The target is the type-2 KH domain of small ribosomal subunit protein uS3 from Rickettsia bellii. Its sequence is: IRELVNKSFTQAQVSRILIERPSNKSIIININAKKPNIIIGKNGSEIDKLKKAIEKMTSLSEVYINIHEVR

The site spans strands, neighbouring helices and connecting loops. The binder is an antibody Fv, numbered sequentially along each chain, which starts as: VH: EVQLVESGGGLVKPGGSLRLSCAASGFTFSIRDMHWVRQTPEKRLEWVATINPSGSETYFPDSVKGRFTISRDNAKNSLYLQMNSLRAEDTAVYYCARGGPGIIDNHYFYLDVWGQGTTVTVSS VL: DIVMTQTPLSLSVTPGQPASISCKSSQRLLNDFGVNLLNWYLQKPGQSPQLLIYYASNRDSGVPDRFSGSGSGTDFTLKISRVEAEDVGVYYCMQTIQLPATFGGGTKVEIK

Structure prediction before any mutation:
């Protein structure tokens, strides 16, 4: 997952990725980035693609991605 | 099968109090924003309250601020709305709703699951 | 408070024909990250509301692709490419760019 985010969003300047597993079927990916709009995309189009890629990679039913802007 | 089931609605006189409950199942409740939305007899939808996953942040419109309190018990997968100093204009069907996954540290929400609603009538 | 104005108030559609619902906001709904904070819900007769479209143009899981959302800023549209009997109900838009979150007044869709 870390490699996927880092490779996919180099231009977003990601400084931190925190991954949590609240349950057997859920995962939270917390991403700190200087340019969060690149990860989010127009109307969230890019973050939805990322969510789907992680769902496929992990086979988990509850994938959550939180983006934090870093100044 | 995600489910939200409200309860606790009823008939209350103006100035009275009522506590609504919402039982959640089929998802990880403790990590989702939760909301209350009401539908008036005129079929208008009004946002009533929001609570973050830990319960540390709550939000209300001015129309209910100071009279309503939202809380949650993550161990019991339950959401609550305490309604005090009720008025006739609080008459509505009250829905429990789950917030969609957040994108940013935010209150920019959408309501991806709704309960069946519980009816509150405030009348003399 | 942001006022959300829906037009028309009601429409009657022949099955298989397209339908279009307008939602206009009193302020811009586009945030600094390029997201329009405008959502669409459908309330079928006797049911609670259900999510159709989030962030202006994204269909919720399980929503048929005949539903599409478009628009930006203050002007938004929900389109149904071919209306079916199960699409009957009241459609609501909602903004969340600013608290309090506010809903449009609803658009009733009926089958002719």
């Amino acid at each position: 997952i870390r490699e996927l985010v880092n490779k996919s969003f180099t231009q977003a300047q990601v400084s931190r990725i925190l991954i949590e597993r609240p349950s057997n079927k859920s995962i939270i990916i917390n991403i700190n980035a200087k340019k969060p709009n690149i990860i989010i995309g127009k109307n969230g189009s890019e973050i939805d693609k990322l969510k789907k890629a992680i769902e496929k990679m992990t086979s988990l039913s509850e994938v959550y991605i939180n983006i934090h802007e870093v100044r | 099968e995600v489910q939200l089931v409200e309860s606790g609605g009823g008939l209350v006189k103006p100035g009275g109090s009522l506590r609504l409950s919402c039982a959640a199942s089929g998802f990880t409740f403790s990590i989702r924003d939760m909301h209350w939305v009401r539908q008036t007899p005129e079929k208008r939808l009004e946002w009533v309250a929001t609570i973050n996953p830990s319960g540390s942040e709550t939000y209300f419109p001015d129309s209910v601020k100071g009279r309503f309190t939202i809380s949650r018990d993550n161990a019991k997968n339950s959401l609550y709305l305490q309604m005090n100093s009720l008025r006739a204009e609080d008459t509505a069907v009250y829905y429990c709703a789950r917030g969609g996954p957040g994108i940013i540290d935010n209150h920019y929400f959408y309501l991806d699951v709704w309960g069946q609603g519980t009816t509150v009538t405030v009348s003399s | 408070d942001i006022v959300m104005t829906q037009t028309p108030l009601s429409l009657s559609v022949t099955p298989g024909q397209p339908a279009s619902i307008s939602c206009k906001s009193s302020q811009r709904l586009l945030n600094d990250f390029g997201v329009n904070l405008l959502n669409w819900y459908l309330q079928k007769p006797g049911q609670s509301p259900q999510l159709l479209i989030y962030y202006a143009s994204n269909r919720d899981s399980g929503v048929p692709d005949r539903f599409s959302g478009s628009g930006s800023g203050t002007d938004f549209t929900l389109k149904i490419s071919r209306v079916e009997a199960e699409d009957v109900g009241v459609y609501y838009c909602m903004q969340t760019i600013q608290l309090p979150a506010t809903f449009g007044g609803g658009t009733k869709v009926e089958i002719k």

All structures and changes in binding described here are computed, not measured.

What consequence do heavy-chain I103->Y, I104->Y, D105->G and Y108->G have for binding?

Predicted binding becomes weaker, so the starting antibody remains the working design. There, heavy-chain I103 and I104 together cover the target's I40, I47 and I67, D105 hydrogen-bonds to target H68, and Y108 makes no lasting contact. The candidate cannot be placed reliably. The glycines may loosen CDR-H3, but no single mutation can be blamed.

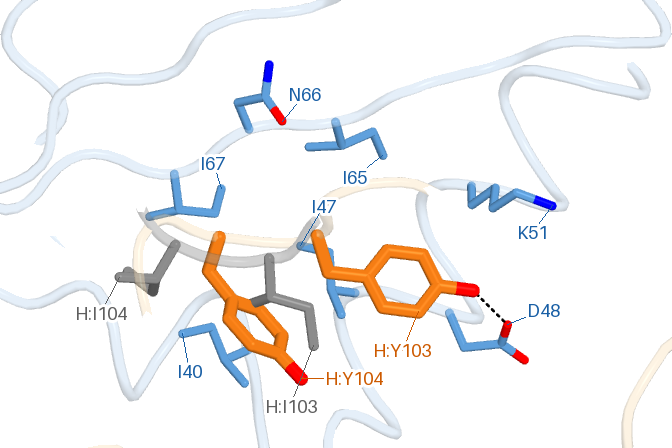
Heavy-chain I103->Y and I104->Y near target I40, I47 and I67, with old side chains gray, new ones orange and target residues blue. Only one of the repeated predictions is pictured each time, with dashes for its possible hydrogen bonds; the text counts only contacts that most of the models share.

Does combining heavy-chain I103->Y and I104->Y with light-chain F33->I and V35->I improve binding?

No; predicted binding is about the same, and the candidate is dropped. Heavy-chain Y103 keeps isoleucine's contacts, and light-chain I35 adds target I40. Light-chain I33 gives up packing against target P36 and E69, while heavy-chain Y104 reaches both, so gains and losses may cancel.

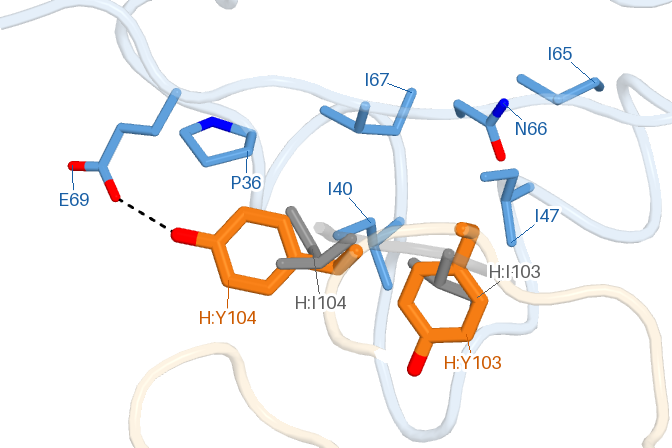
Heavy-chain I103->Y and I104->Y near target P36, I40, I67 and E69.

Do heavy-chain R32->N, G102->H and I104->Y, with light-chain S57->T, weaken or strengthen the grip?

They weaken the modelled grip and are discarded. Heavy-chain N32 still hydrogen-bonds to target Y64 but no longer packs against it, and light-chain T57 loses serine's hydrogen bond to target N43. Heavy-chain H102 only grazes the surface, while Y104 trades target I40 and I67 for H68 and E69. Any of these losses could contribute.

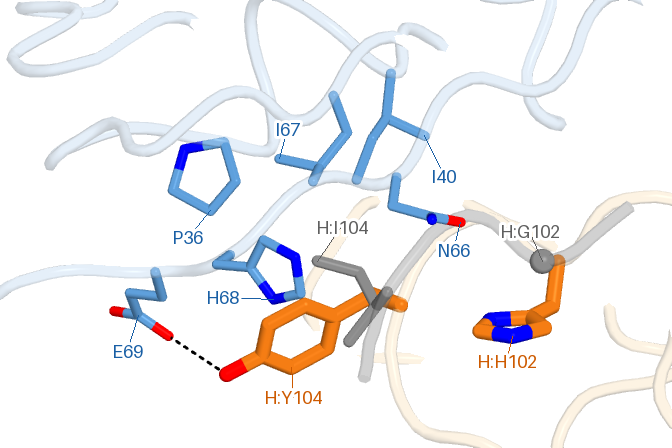
Heavy-chain I104->Y and G102->H near target N66, I67, H68 and E69.

Would heavy-chain G102->Y make the binder better?

Probably, yes: predicted binding improves, and this becomes the working design. Glycine merely brushes target I65 and N66, whereas tyrosine lies against I47, D48, K51 and I65 and hydrogen-bonds to D48. Heavy-chain P101 and I103 gain backbone hydrogen bonds with target I65, although heavy-chain I103 and I104 lose some packing. The ring appears to fill space between helix and strand, helping the loop pair with that strand.

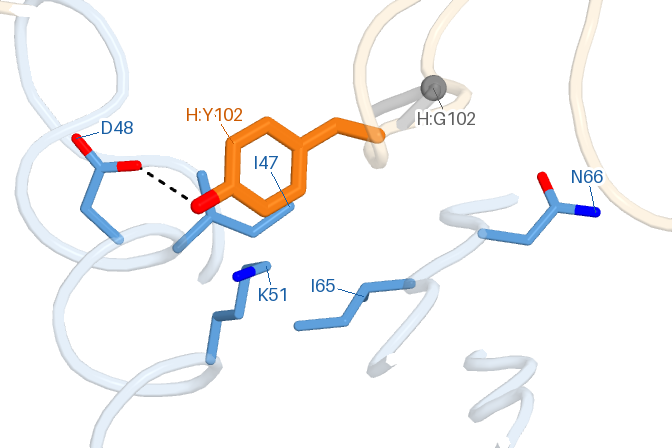
Heavy-chain G102->Y near target I47, D48, K51 and I65.

What does light-chain F33->H do to binding?

Essentially nothing, by prediction, so phenylalanine stays. Histidine still rests against target P36, N37 and I40 but loses E69. New contacts from heavy-chain D105 to target I67 and H68 may compensate.

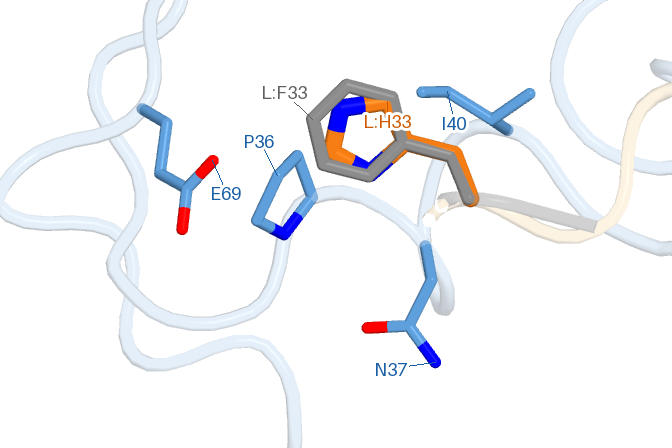
Light-chain F33->H near target P36, N37, I40 and E69.

Is the candidate with heavy-chain G100->I and I103->T and light-chain F33->I and N36->L an improvement?

No, it is a large predicted regression and is dropped. The mutations add bulk beside target Y64, shrink side chains that pack against the target, and remove the amide that hydrogen-bonds to target N43. Without a trustworthy structure of this complex, the cause remains uncertain.

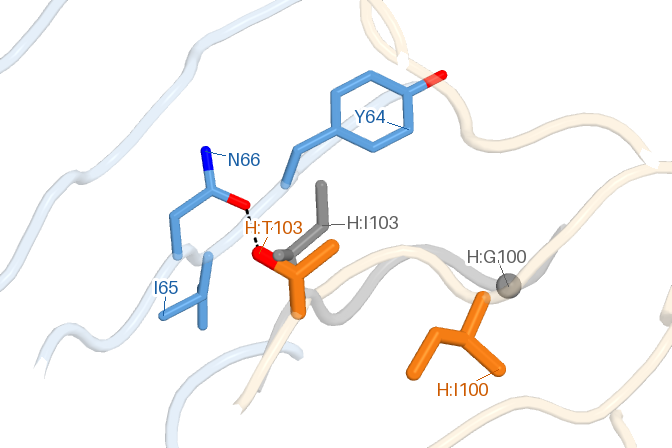
Heavy-chain I103->T and G100->I near target Y64, I65 and N66.

Does heavy-chain Y102->F loosen or tighten the binder's hold?

It slightly tightens the predicted hold and is carried forward. Phenylalanine keeps the packing against target I47, D48, K51 and I65 without the hydrogen bond to D48. This suggests that the ring supplies the benefit, and that the hydroxyl's bond may not repay the cost of shedding water.

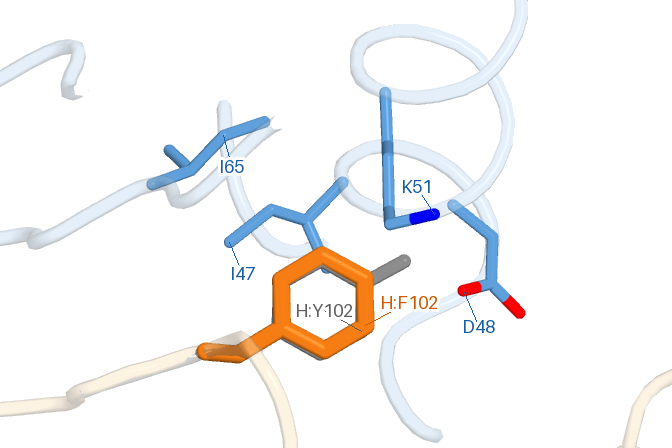
Heavy-chain Y102->F near target I47, D48, K51 and I65.

Would heavy-chain R32->K help?

Probably not; computed binding looks worse, and arginine stays. Both side chains are positive and lie against target Y64, though arginine's flat end may suit that ring better. Elsewhere, heavy-chain T28 loses its hydrogen bond to target S23 and heavy-chain D105 gains contact with target E69, leaving no clear explanation.

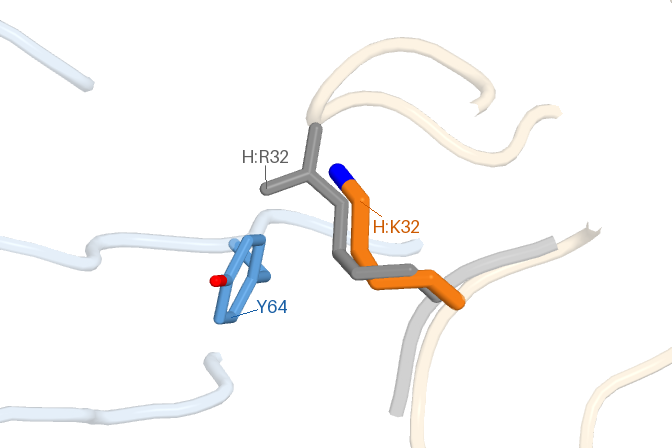
Heavy-chain R32->K beside target Y64.

How does heavy-chain I103->M affect binding?

Predicted binding is about unchanged, and the working design keeps isoleucine. Methionine preserves the backbone hydrogen bonds with target I65 and I67 and the packing against N66, although contacts elsewhere with target S23 and D48 are lost. A position that works largely through its backbone can plausibly accept either side chain.

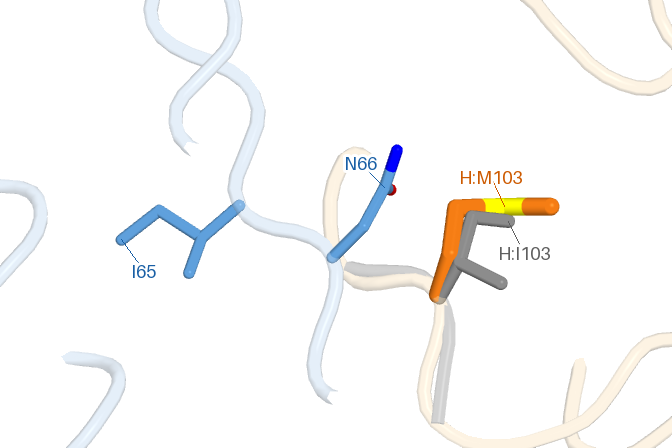
Heavy-chain I103->M near target I65 and N66.

Does light-chain N36->F represent an improvement?

No, predicted binding falls sharply, so asparagine stays. Phenylalanine keeps the backbone hydrogen bond to target N43 but replaces the side-chain bond with simple packing. Heavy-chain F102 also loses target D48, and light-chain F33 loses target N37 and E69. A bulky ring at this polar spot seems to disturb the wider interface.

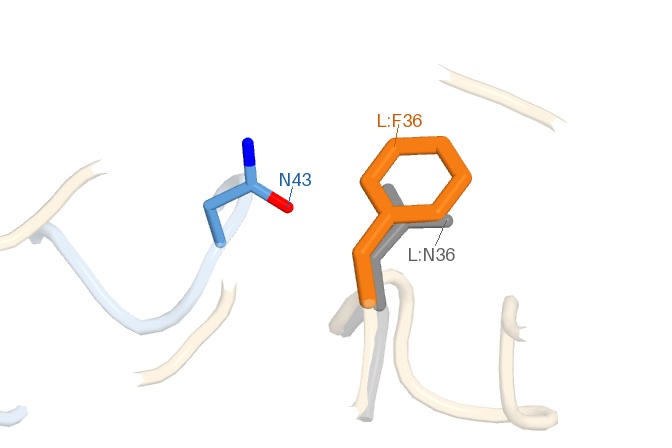
Light-chain N36->F beside target N43.

Does heavy-chain T28->N weaken or strengthen the grip?

It weakens the modelled grip and is not kept. Threonine hydrogen-bonds to target S23 and E62, whereas asparagine only skims them, and heavy-chain I31 loses contact with target P22. Polarity alone seems insufficient here; threonine's short, branched shape probably positions its hydroxyl well.

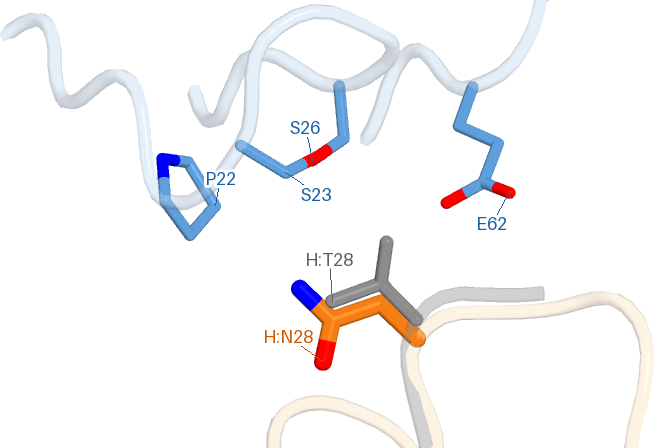
Heavy-chain T28->N near target P22, S23, S26 and E62.

Would heavy-chain R32->Y, F102->Y and I104->Y, with light-chain Q98->S, make a better binder?

Probably not; predicted binding is far worse, and the candidate is discarded. The original heavy-chain residues touch target Y64, the patch around I47, and I40, respectively, while light-chain Q98 has no stable contact. The new arrangement is too uncertain to interpret. Tyrosine at heavy-chain 102 is only slightly inferior by itself, which points toward the other mutations or their combination.

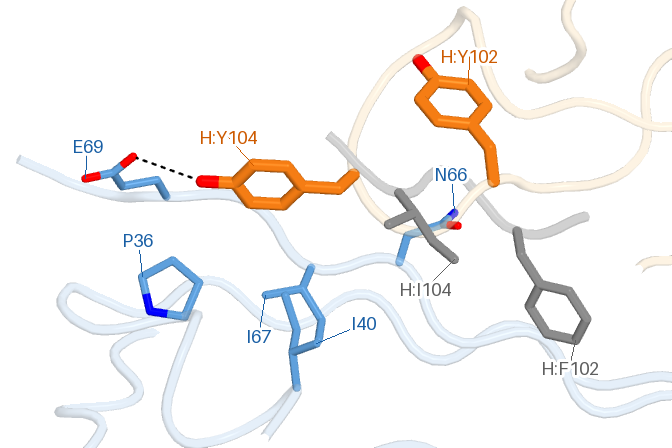
Heavy-chain F102->Y and I104->Y near target P36, I40, I67 and E69, with the old binder laid onto the new pose.

What follows from heavy-chain D33->Y, I103->M and H107->Y together with light-chain F33->Y?

Predicted binding becomes slightly stronger, and all four enter the working design. Light-chain Y33 still packs against target P36, N37 and I40 and adds a hydrogen bond to E69. Heavy-chain M103 keeps isoleucine's contacts, while heavy-chain positions 33 and 107 have no consistent target contact before or after. The new bond is a plausible contributor, but no candidate isolates it.

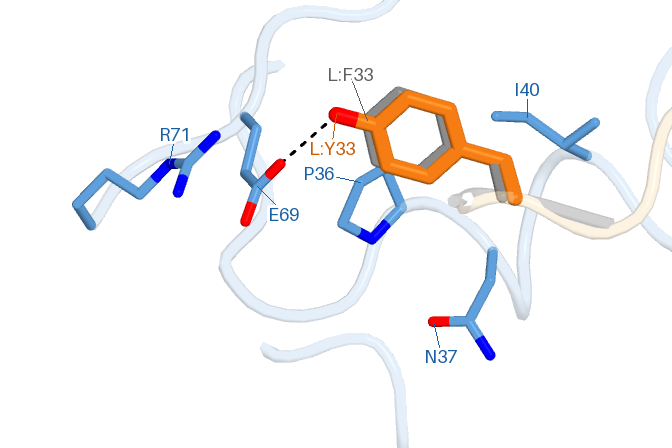
Light-chain F33->Y near target P36, N37, I40 and E69.

Is heavy-chain I31->L an improvement?

Yes, a predicted improvement, and it is kept. Leucine stays against target P22 and Y64 but leaves I28. Heavy-chain T28 also loses its bond to target S23, and light-chain Y55 its packing against target N43. Leucine's different branching may fit more comfortably, but the contacts do not explain the gain.

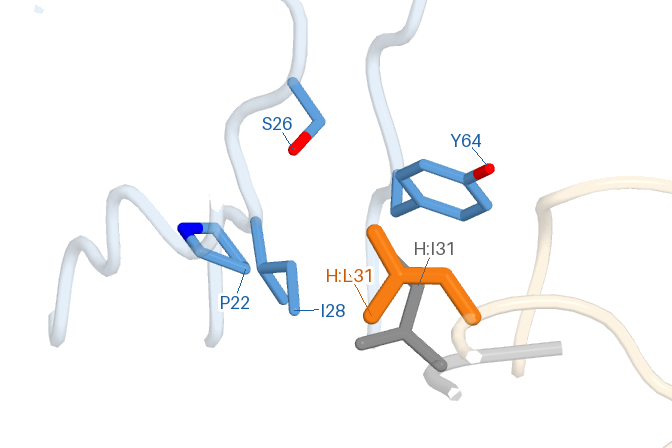
Heavy-chain I31->L near target P22, I28 and Y64.

Does light-chain Y33->I loosen or tighten the hold?

It loosens the predicted hold, so tyrosine stays. Isoleucine touches target N37 and I40 but loses P36 and E69, and heavy-chain P101 and D105 lose hydrogen bonds to the target's backbone. A ring seems to span this patch better. Isoleucine's earlier appearance in a neutral candidate may reflect cover from heavy-chain Y104.

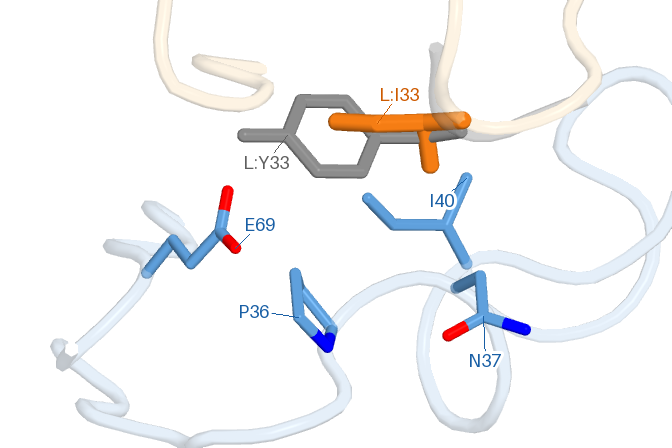
Light-chain Y33->I near target P36, N37, I40 and E69.

The best design, predicted to bind far better than the start, carries heavy-chain I31->L, D33->Y, G102->F, I103->M and H107->Y, plus light-chain F33->Y: VH: EVQLVESGGGLVKPGGSLRLSCAASGFTFSLRYMHWVRQTPEKRLEWVATINPSGSETYFPDSVKGRFTISRDNAKNSLYLQMNSLRAEDTAVYYCARGGPFMIDNYYFYLDVWGQGTTVTVSS VL: DIVMTQTPLSLSVTPGQPASISCKSSQRLLNDYGVNLLNWYLQKPGQSPQLLIYYASNRDSGVPDRFSGSGSGTDFTLKISRVEAEDVGVYYCMQTIQLPATFGGGTKVEIK

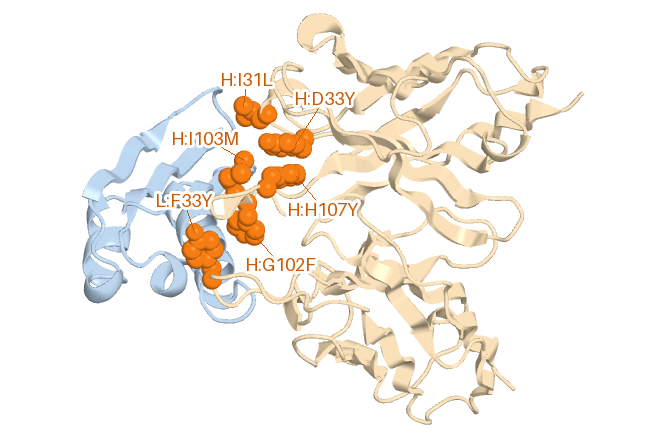
The final complex, with the target pale blue, the binder pale orange and side chains that differ from the start as orange spheres.

What does this target want from a binder?

The predictions favor phenylalanine, or nearly as well tyrosine, at heavy-chain 102, against target I47, K51 and I65. Beside it, the CDR-H3 backbone pairs with target I65 and I67, with isoleucine or methionine at heavy-chain 103. They also favor heavy-chain T28 bonding to target E62, and heavy-chain L31 and R32 around target Y64. On the light chain, they favor a ring at 33 over target P36 and I40, and small polar side chains, especially N36, around target N43.

They disfavor a bulky hydrophobic residue at light-chain 36, isoleucine alone at light-chain 33, and even the mild-looking heavy-chain T28->N and R32->K. No candidate containing heavy-chain I104->Y improves predicted binding, although that mutation is never tested alone.